Client: The target is the ferredoxin component of carbazole 1,9a-dioxygenase, from Sphingomonadales, and the binder is an antibody Fv.

Target sequence: MTRHRLATLDDVPETGSKAFDVDGRSVLVCRSSAGVFAIENMCSHAYALLEGGKVKGPYIFCPLHGIRFNMRDGTPNGTLTKKPIAVYETELIGDEIYADIPND

Starting antibody: VH: QVQLVQSGAEVKKPGASVKVSCKGSGYTSTKITIHWVRQAPGQRLEWIGEIDFGYGETKYNQKFKGRVTLTVDISASTAYMELSSLRSEDTAVYYCARMKMISREFLFSIWGQGTLVTVSS VL: DVVMTQSPLSLPVTPGEPASISCRSSQSPLNKYNNKNLNWYLQKPGQSPQLLIYGVSNRFSGVPDRFSGSGSGTDFTLKISRVEAEDVGVYYCMQVGPDSITFGQGTKVEIK

In silico complex, binder last:
């Protein structure tokens, strides 16, 4: 795990998401009423990016099949998949967003 | 570095089954999807299906659904493809490959060496 | 299903000359979520496929800069600016759709 400075709050829509490239890894930073989250930018069910999916509270919805992922623990709901998405520990320092990203 | 090493060539009779193994070395994570692709003599590469190594979830090319079974043995770092009710047109080289995402793109950067399966009467 | 069609299927070349391979998809492999999943592979004689180009135009690590990819919509091209003897083999385009993966027929490049 290495801590990376990803963005400022203003770089990410207030209710929405934006992807950032961290050493070839696509990291999706999401904002909502529930806070700031950093997750992997791929649906675990299909080859579809999560960027641009609906964000509501602690949840993001895959834009392709609508699978709901909990951004706190990465777990999907429903029966289409049981595979979670990766969730990265985040920290706000001022308006700067940091996340712990695996080295491999 | 991750490598994929497949089991050796097989000769089978029509109606039999074959099970091809794909052992990974250098695996550092269970978040891996293994794909299977075949190539009959003089034919294009053809995707068979995929399996999630950590959860065992599968997707199959509809052409092979009902005859192919993909499995994993996590403790052995090994994926398996079993093809049943073999026909002569199943004669092919069978490859395993690992799907990788770089930035926003999906690709096969790592392939096994291939396993020739010959189905002859 | 997305059908990938390559042309030419056979491409004899003289070393040092350019080569161009076309790949056409029956529907755009780009989805509405901005995912450009079109790749090029080389299969040298007796070997497994090896990745050359991913995401239409990105060279994979270690691939010489004489290889380039381009395209949009349903039409894609792989170019080799100066063919070398080590470039012989069969070239495949591949698309990664949300739920399917399909390859072109292959283009056999050989020294004439």
């Amino acid at each position: 795990m290495t801590r990376h400075r990803l963005a400022t709050l203003d770089d990410v829509p207030e209710t929405g998401s934006k992807a950032f490239d961290v050493d070839g890894r696509s990291v999706l930073v999401c904002r909502s009423s529930a806070g700031v989250f950093a997750i992997e930018n791929m649906c675990s069910h299909a080859y579809a990016l999560l960027e641009g999916g609906k964000v509501k509270g602690p949840y993001i919805f895959c834009p392709l099949h609508g699978i709901r992922f909990n951004m706190r623990d990465g777990t999907p709901n429903g029966t289409l998949t049981k595979k979670p998405i990766a969730v990265y520990e985040t920290e706000l320092i001022g308006d700067e967003i940091y996340a712990d990203i695996p080295n491999d | 570095q991750v490598q994929l090493v497949q089991s050796g060539a097989e000769v089978k009779k029509p109606g039999a089954s074959v099970k091809v193994s794909c052992k990974g070395s250098g695996y550092t994570s269970t978040k891996i999807t293994i794909h299977w692709v075949r190539q009959a003599p003089g034919q294009r590469l053809e995707w068979i299906g995929e399996i999630d190594f950590g959860y065992g979830e599968t997707k199959y090319n509809q052409k092979f659904k009902g005859r192919v079974t993909l499995t994993v043995d996590i403790s052995a770092s090994t994926a398996y493809m079993e093809l049943s009710s073999l026909r002569s047109e199943d004669t092919a080289v069978y490859y395993c490959a690992r799907m990788k995402m770089i930035s926003r793109e999906f690709l096969f950067s790592i392939w096994g060496q291939g396993t020739l399966v010959t189905v002859s009467s | 299903d997305v059908v990938m069609t390559q042309s030419p299927l056979s491409l004899p070349v003289t070393p040092g000359e350019p080569a161009s391979i076309s790949c056409r998809s029956s529907q755009s492999p780009l989805n509405k979520y901005n995912n450009k999943n079109l790749n090029w592979y080389l299969q040298k004689p007796g070997q497994s496929p090896q990745l050359l180009i991913y995401g239409v135009s990105n060279r994979f690590s270690g691939v010489p800069d004489r290889f380039s990819g381009s395209g949009s919509g349903t039409d894609f091209t792989l170019k080799i600016s100066r063919v070398e003897a080590e470039d012989v083999g069969v070239y495949y385009c591949m698309q990664v759709g949300p739920d399917s993966i399909t390859f072109g027929q292959g283009t056999k490049v050989e020294i004439k």

Where does the antibody sit?

Consultant: Mostly on the target loops around Tyr47, Pro63 and Lys83, and on neighbouring strands. All the structures and outcomes here come from computation, not measurement. HC and LC mark the antibody's heavy and light chains; residues without either label belong to the target. Numbering is sequential along each chain.

Client: What does LC Pro98Val do? The proline, in CDR-L3, rests against Leu64 and shares a backbone hydrogen bond with Tyr47.

Consultant: Computed binding hardly moves, so the starting design remains the current lead. Valine keeps the Leu64 contact but loses the hydrogen bond, while LC Tyr33 picks up Leu49. Either small nonpolar residue seems to fit.

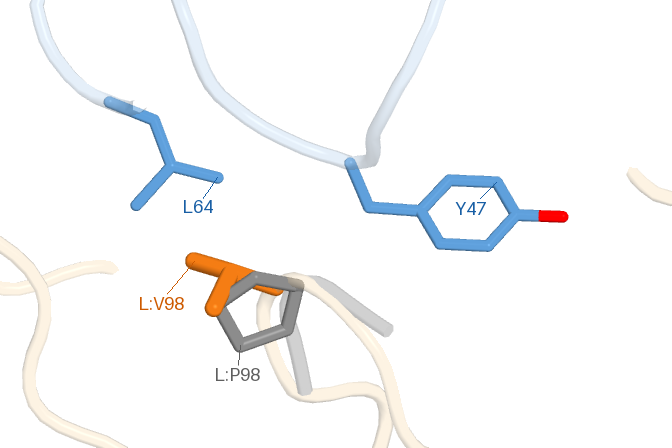
LC Pro98Val beside target Tyr47 and Leu64, with the old side chain gray, the new one orange and target residues blue. Only one of the repeated predictions is pictured each time, with dashes for its possible hydrogen bonds; the description keeps to bonds found in a majority of the models.

Client: And HC Glu57Tyr? This CDR-H2 glutamate hydrogen-bonds to Thr81 and the Lys82 backbone, and lies against Thr81 and Lys83.

Consultant: That design is predicted to bind more weakly. Tyrosine touches all three residues and keeps the backbone bond, but not the bond to Thr81. Elsewhere, HC Met101 gains Asn41 and LC Tyr33 loses Pro63. An acidic hydrogen-bond acceptor probably suits this lysine-bearing loop better than a ring does.

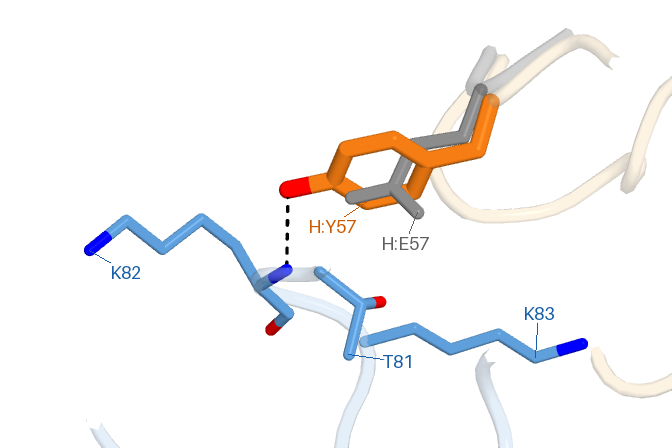
HC Glu57Tyr with target Thr81, Lys82 and Lys83.

Client: LC Tyr33, in CDR-L1, leans on Pro63. What about LC Tyr33Phe?

Consultant: Predicted binding is about the same. Phenylalanine still meets Pro63, which suggests the hydroxyl adds little.

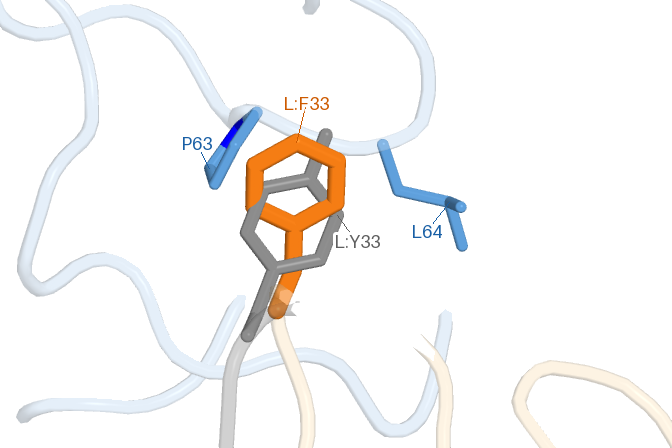
LC Tyr33Phe with target Pro63 and Leu64.

Client: How does HC Ser103Arg + HC Arg104Tyr fare in CDR-H3? The serine's backbone hydrogen-bonds to that of Gly24, and the arginine touches Leu49 and forms a salt bridge with Glu51.

Consultant: Computed binding stays roughly level. HC Arg103 pairs with Asp21 and touches Gly24. HC Tyr104 lies across Arg25, Ser26, Met42 and Leu49, bonding to the Ser26 backbone, and LC Tyr33 gains Ala48. Losses may offset these gains: the Gly24 bond and Glu51 bridge go, as does the packing of HC His35 against Tyr47 and HC Met101 against Met42.

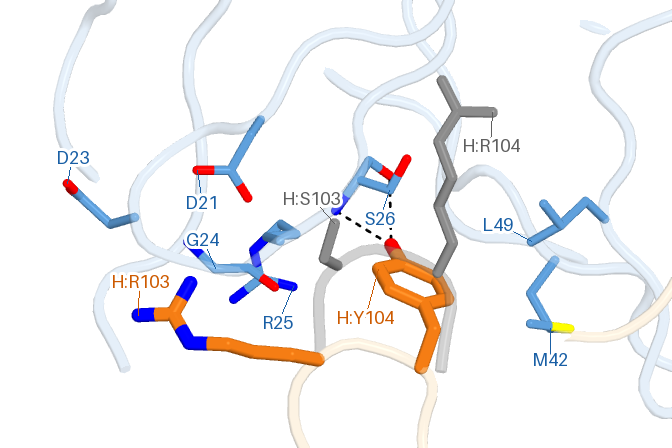
HC Ser103Arg + HC Arg104Tyr with target Asp21, Gly24, Arg25, Ser26, Met42 and Leu49.

Client: What about LC Asn35Ile? That CDR-L1 asparagine only grazes Tyr47.

Consultant: There is no real change in predicted binding. Isoleucine reaches Ala48 and Leu49, but the added nonpolar contact brings no evident benefit.

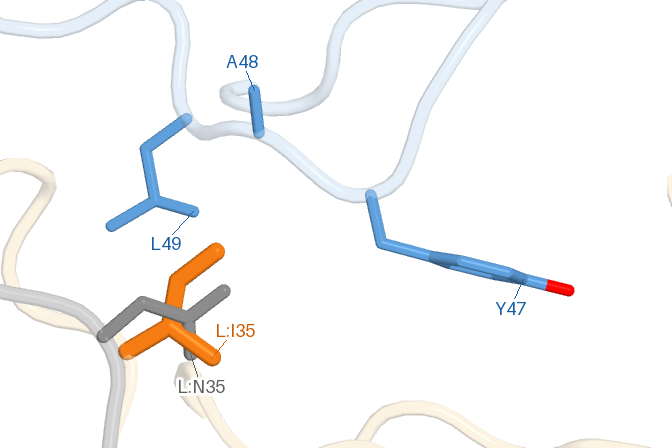
LC Asn35Ile with target Tyr47, Ala48 and Leu49.

Client: And HC Phe53Leu + HC Glu105Leu + LC Asn35Arg? Neither HC residue, in CDR-H2 and CDR-H3 respectively, has a lasting target contact, and the asparagine has just that brush with Tyr47.

Consultant: Computed binding goes down sharply. No reliable arrangement of the complex emerges, so there are no new contacts to interpret. The mutations might disturb loop shape or charge balance, but none can be singled out.

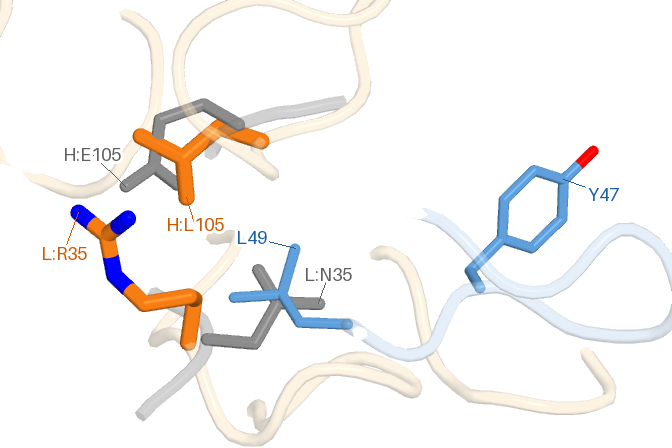
LC Asn35Arg + HC Glu105Leu overlaid on the earlier design's pose, with target Tyr47 and Leu49.

Client: What happens with HC Asp52Glu + LC Asn35Phe? The CDR-H2 aspartate sits against Lys83, and the asparagine is the one skimming Tyr47.

Consultant: The pair is predicted to bind more weakly. Glutamate still touches Lys83, while phenylalanine finds no consistent partner. Extra bulk at either position could be responsible, though the contacts do not explain the drop.

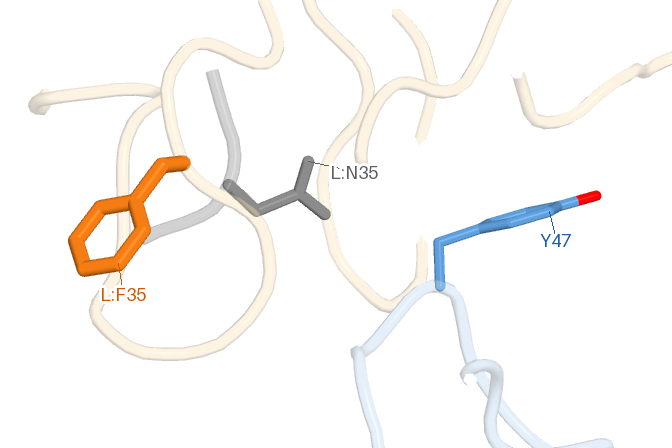
LC Asn35Phe with target Tyr47.

Client: How about HC His35Leu + HC Arg104Phe + LC Pro98Val? The CDR-H1 histidine hydrogen-bonds to Tyr47 and presses against it. The arginine meets Leu49 and Glu51, and the proline Tyr47 and Leu64.

Consultant: Computed binding goes down. Leucine loses hold of Tyr47. Phenylalanine covers Ser26, Asn41, Met42 and Leu49 but cannot bridge to Glu51, and HC Met101 loses Met42. Valine keeps the proline's contacts and is neutral alone, so the HC mutations, each removing a polar interaction, are the likelier cause.

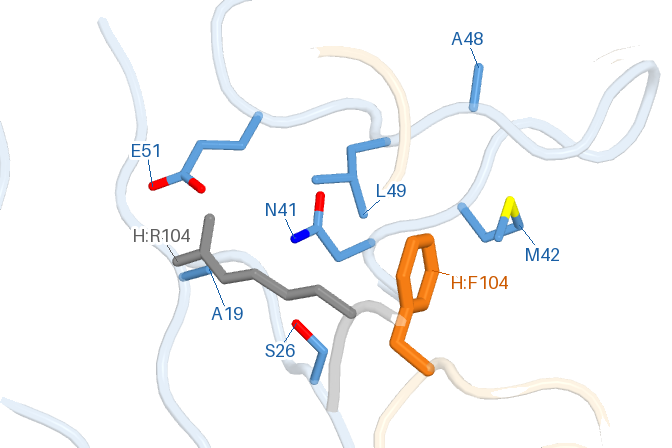
HC Arg104Phe with target Ser26, Asn41, Met42, Leu49 and Glu51.

Client: What does LC Tyr33Pro do, replacing the aromatic ring beside Pro63?

Consultant: It is predicted to bind about as tightly as the starting design, which is still the current lead. The new proline gives up Pro63 and only brushes Glu51, so that ring contact appears dispensable.

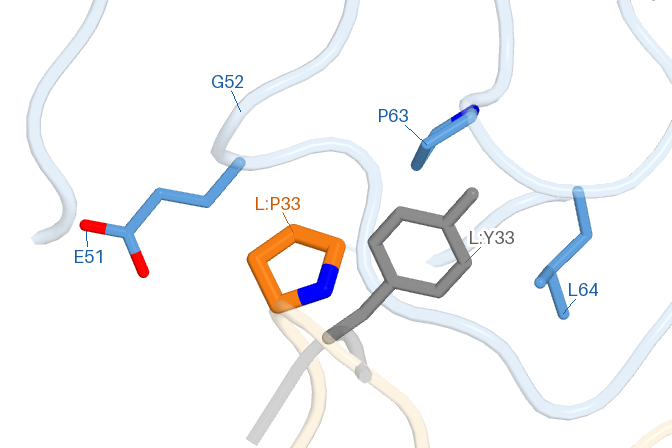
LC Tyr33Pro with target Glu51, Gly52, Pro63 and Leu64.

Client: And LC Asn31Tyr + LC Gly97Leu? The CDR-L1 asparagine has no regular partner on the target, and the CDR-L3 glycine scarcely reaches Tyr47.

Consultant: This design is predicted to bind more tightly and becomes the current lead, so both mutations carry forward. The contacts do not show why: tyrosine makes no persistent contact, and leucine still only grazes Tyr47. One or both may steady the LC loops, since replacing glycine, for example, restricts backbone motion.

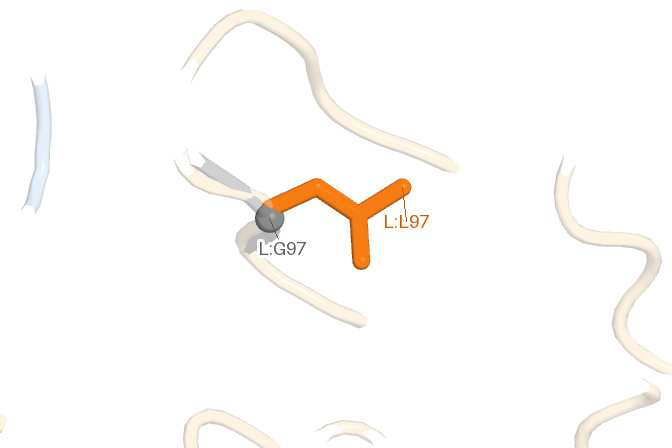
LC Gly97Leu, with no target residue near enough to draw.

Client: What about HC Glu57His + HC Lys59Asp + LC Pro98Arg? The glutamate holds the Thr81 to Lys83 stretch, the CDR-H2 lysine touches His45 and bonds to its backbone, and the proline meets Tyr47 and Leu64.

Consultant: Computed binding falls far below that of the current lead, and the antibody cannot be placed with confidence. Aspartate cannot donate lysine's hydrogen bond, histidine removes an acid near target lysines, and arginine puts charge beside Leu64. Any of these could contribute.

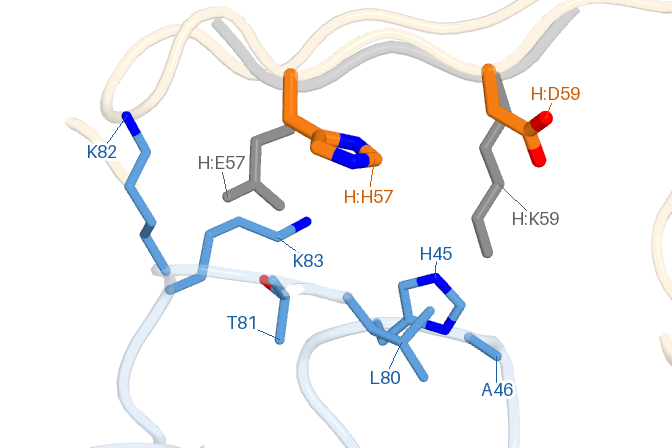
HC Glu57His + HC Lys59Asp overlaid on the earlier design's pose, with target His45, Thr81, Lys82 and Lys83.

Client: HC Thr33, in CDR-H1, makes only glancing contact with Tyr47. Does HC Thr33Val change anything?

Consultant: Predicted binding is essentially unchanged, and the current lead stands. Valine, similar in size, is just as marginal against Tyr47. HC Asp52 gains a salt bridge with Lys83, to no clear advantage.

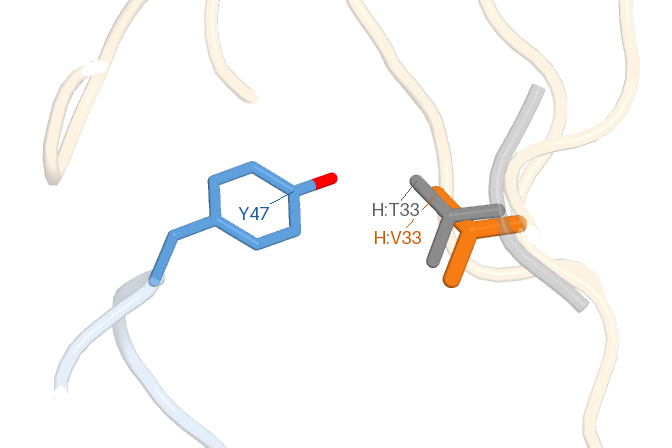
HC Thr33Val with target Tyr47.

Client: And HC Met99Glu + LC Tyr33Asn? The CDR-H3 methionine lies against Tyr47, and the tyrosine against Pro63.

Consultant: That combination is predicted to bind much more weakly. Glutamate still touches Tyr47 and even hydrogen-bonds to it, while asparagine has no stable contact. HC Ser103 gains a bond to Asp21, and HC Phe106 loses Met42. Because LC position 33 tolerates phenylalanine and proline, I suspect the cost of burying a charge beside Tyr47, though neither mutation appears alone.

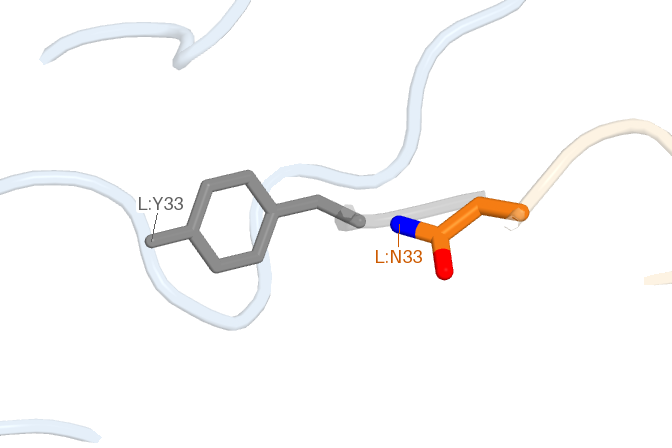
LC Tyr33Asn with the old binder overlaid on the new pose and no target residue near enough to draw.

Client: What does HC Met101Arg do? This CDR-H3 methionine rests on Met42.

Consultant: Computed binding goes up, and the mutation joins the current lead. Arginine keeps the Met42 contact and adds a salt bridge with Glu40 and a hydrogen bond to the Asn41 backbone, although HC His35 no longer packs against Tyr47. Its long stem probably stands in for methionine while its charged tip reaches polar partners.

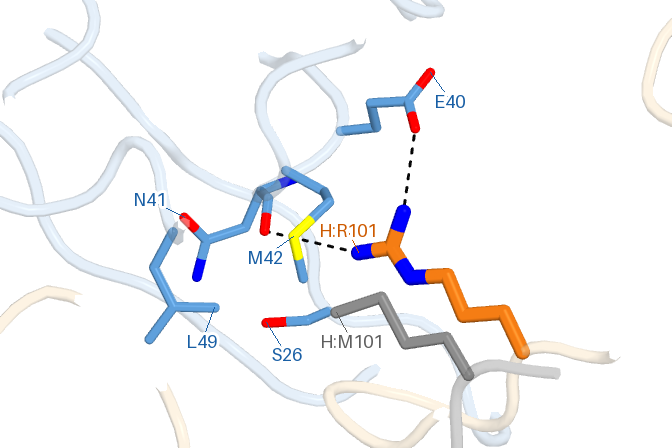
HC Met101Arg with target Glu40, Asn41 and Met42.

Client: How does HC Glu57Thr + HC Ser103Ile + HC Arg104Ala compare? The glutamate engages Thr81 through Lys83, the serine Gly24, and the arginine Leu49 and Glu51.

Consultant: There is a steep drop in computed binding. Isoleucine keeps the Gly24 backbone bond and touches Asp21, Gly24 and Ser26. But threonine loses the Thr81 loop, and alanine gives up Glu51 and hardly reaches Leu49. HC Tyr55 also loses a contact with Lys82, while HC Asp52 gains a bridge to Lys83. Shortening two long, charged side chains together plausibly explains the result.

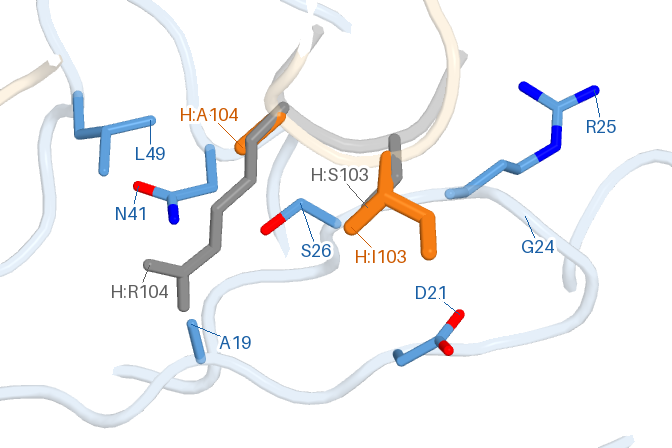
HC Ser103Ile + HC Arg104Ala with target Asp21, Gly24, Ser26 and Leu49.

Client: What about HC Thr33Ile? In the current lead, that threonine has no sustained target contact.

Consultant: Computed binding holds about level, so threonine stays. Like valine, isoleucine merely skims Tyr47 and comes with a bridge from HC Asp52 to Lys83. The position seems indifferent among these branched residues.

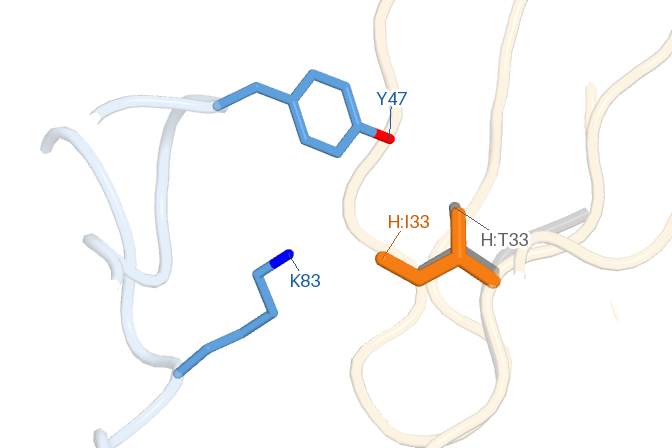
HC Thr33Ile with target Tyr47 and Lys83.

Client: And HC Gly54Lys + HC Leu107Phe + LC Asn34Ser? The CDR-H2 glycine and CDR-H3 leucine lack lasting target contacts, while the CDR-L1 asparagine hydrogen-bonds to the Tyr47 backbone in the current lead.

Consultant: The design is predicted to bind more tightly, and all three mutations are kept. Neither new HC residue settles against the target, and serine loses the hydrogen bond, only brushing Tyr47, so direct contacts do not account for the gain. Loop shape or longer-range electrostatics might, but no single mutation can be credited.

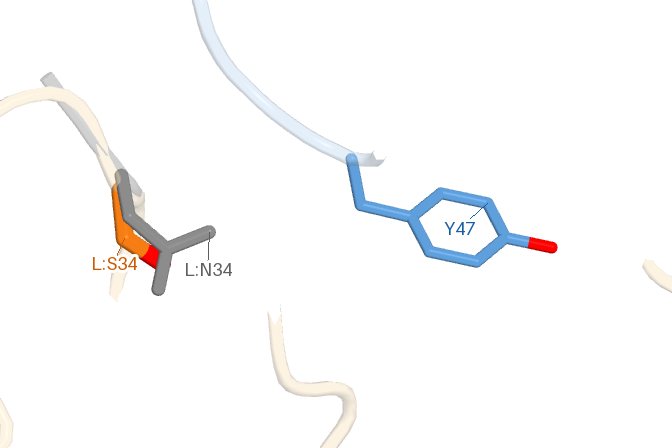
LC Asn34Ser with target Tyr47.

Client: Which design comes out best overall?

Consultant: The one carrying HC Gly54Lys + HC Met101Arg + HC Leu107Phe + LC Asn31Tyr + LC Asn34Ser + LC Gly97Leu. It is predicted to bind far more tightly than the starting antibody, with a confidently modelled interface.

Its sequence: VH: QVQLVQSGAEVKKPGASVKVSCKGSGYTSTKITIHWVRQAPGQRLEWIGEIDFKYGETKYNQKFKGRVTLTVDISASTAYMELSSLRSEDTAVYYCARMKRISREFFFSIWGQGTLVTVSS VL: DVVMTQSPLSLPVTPGEPASISCRSSQSPLYKYSNKNLNWYLQKPGQSPQLLIYGVSNRFSGVPDRFSGSGSGTDFTLKISRVEAEDVGVYYCMQVLPDSITFGQGTKVEIK

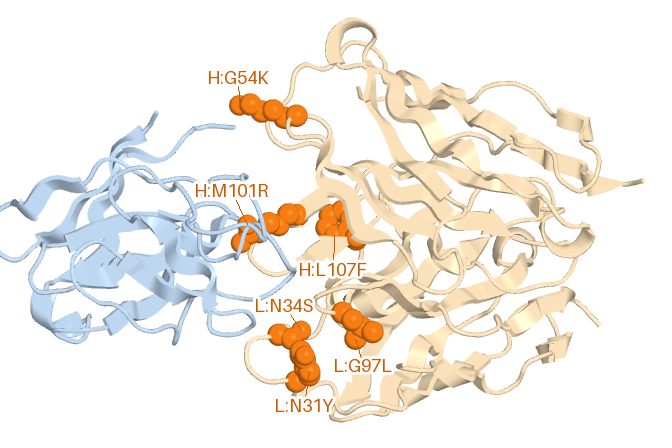
The whole final complex, with the target pale blue, the binder pale orange and side chains that differ from the start as orange spheres.

Client: So what does this target want from a binder?

Consultant: The predictions favor enclosing target Tyr47, with hydrogen bonds from HC His35, HC Glu50 and the LC Pro98 backbone, and nonpolar packing from HC Met99, HC Phe106 and LC Val96.

Around that core, they favor complementary charges on side chains long enough to reach. HC Arg101, the only gain traced to a single mutation, joins HC Lys31 at Glu40 while covering Met42. HC Arg104 pairs with Glu51, although tyrosine is tolerated there alongside HC Arg103. The Thr81 to Pro84 loop suits acidic HC Glu57 and HC Asp52 with aromatic HC Tyr55, and HC Lys59 donates a bond to the His45 backbone. Mutations with little direct contact can also help in combination, while the single substitutions at HC 33, LC 33 and LC 35 make little difference.

The predictions argue against replacing HC Glu57. Less certainly, because the evidence comes from combined mutations, they disfavor an acid at HC 99 or HC 59, losing the HC His35 hydrogen bond, and trimming HC Arg104. Extra contacts alone are no assurance of tighter computed binding.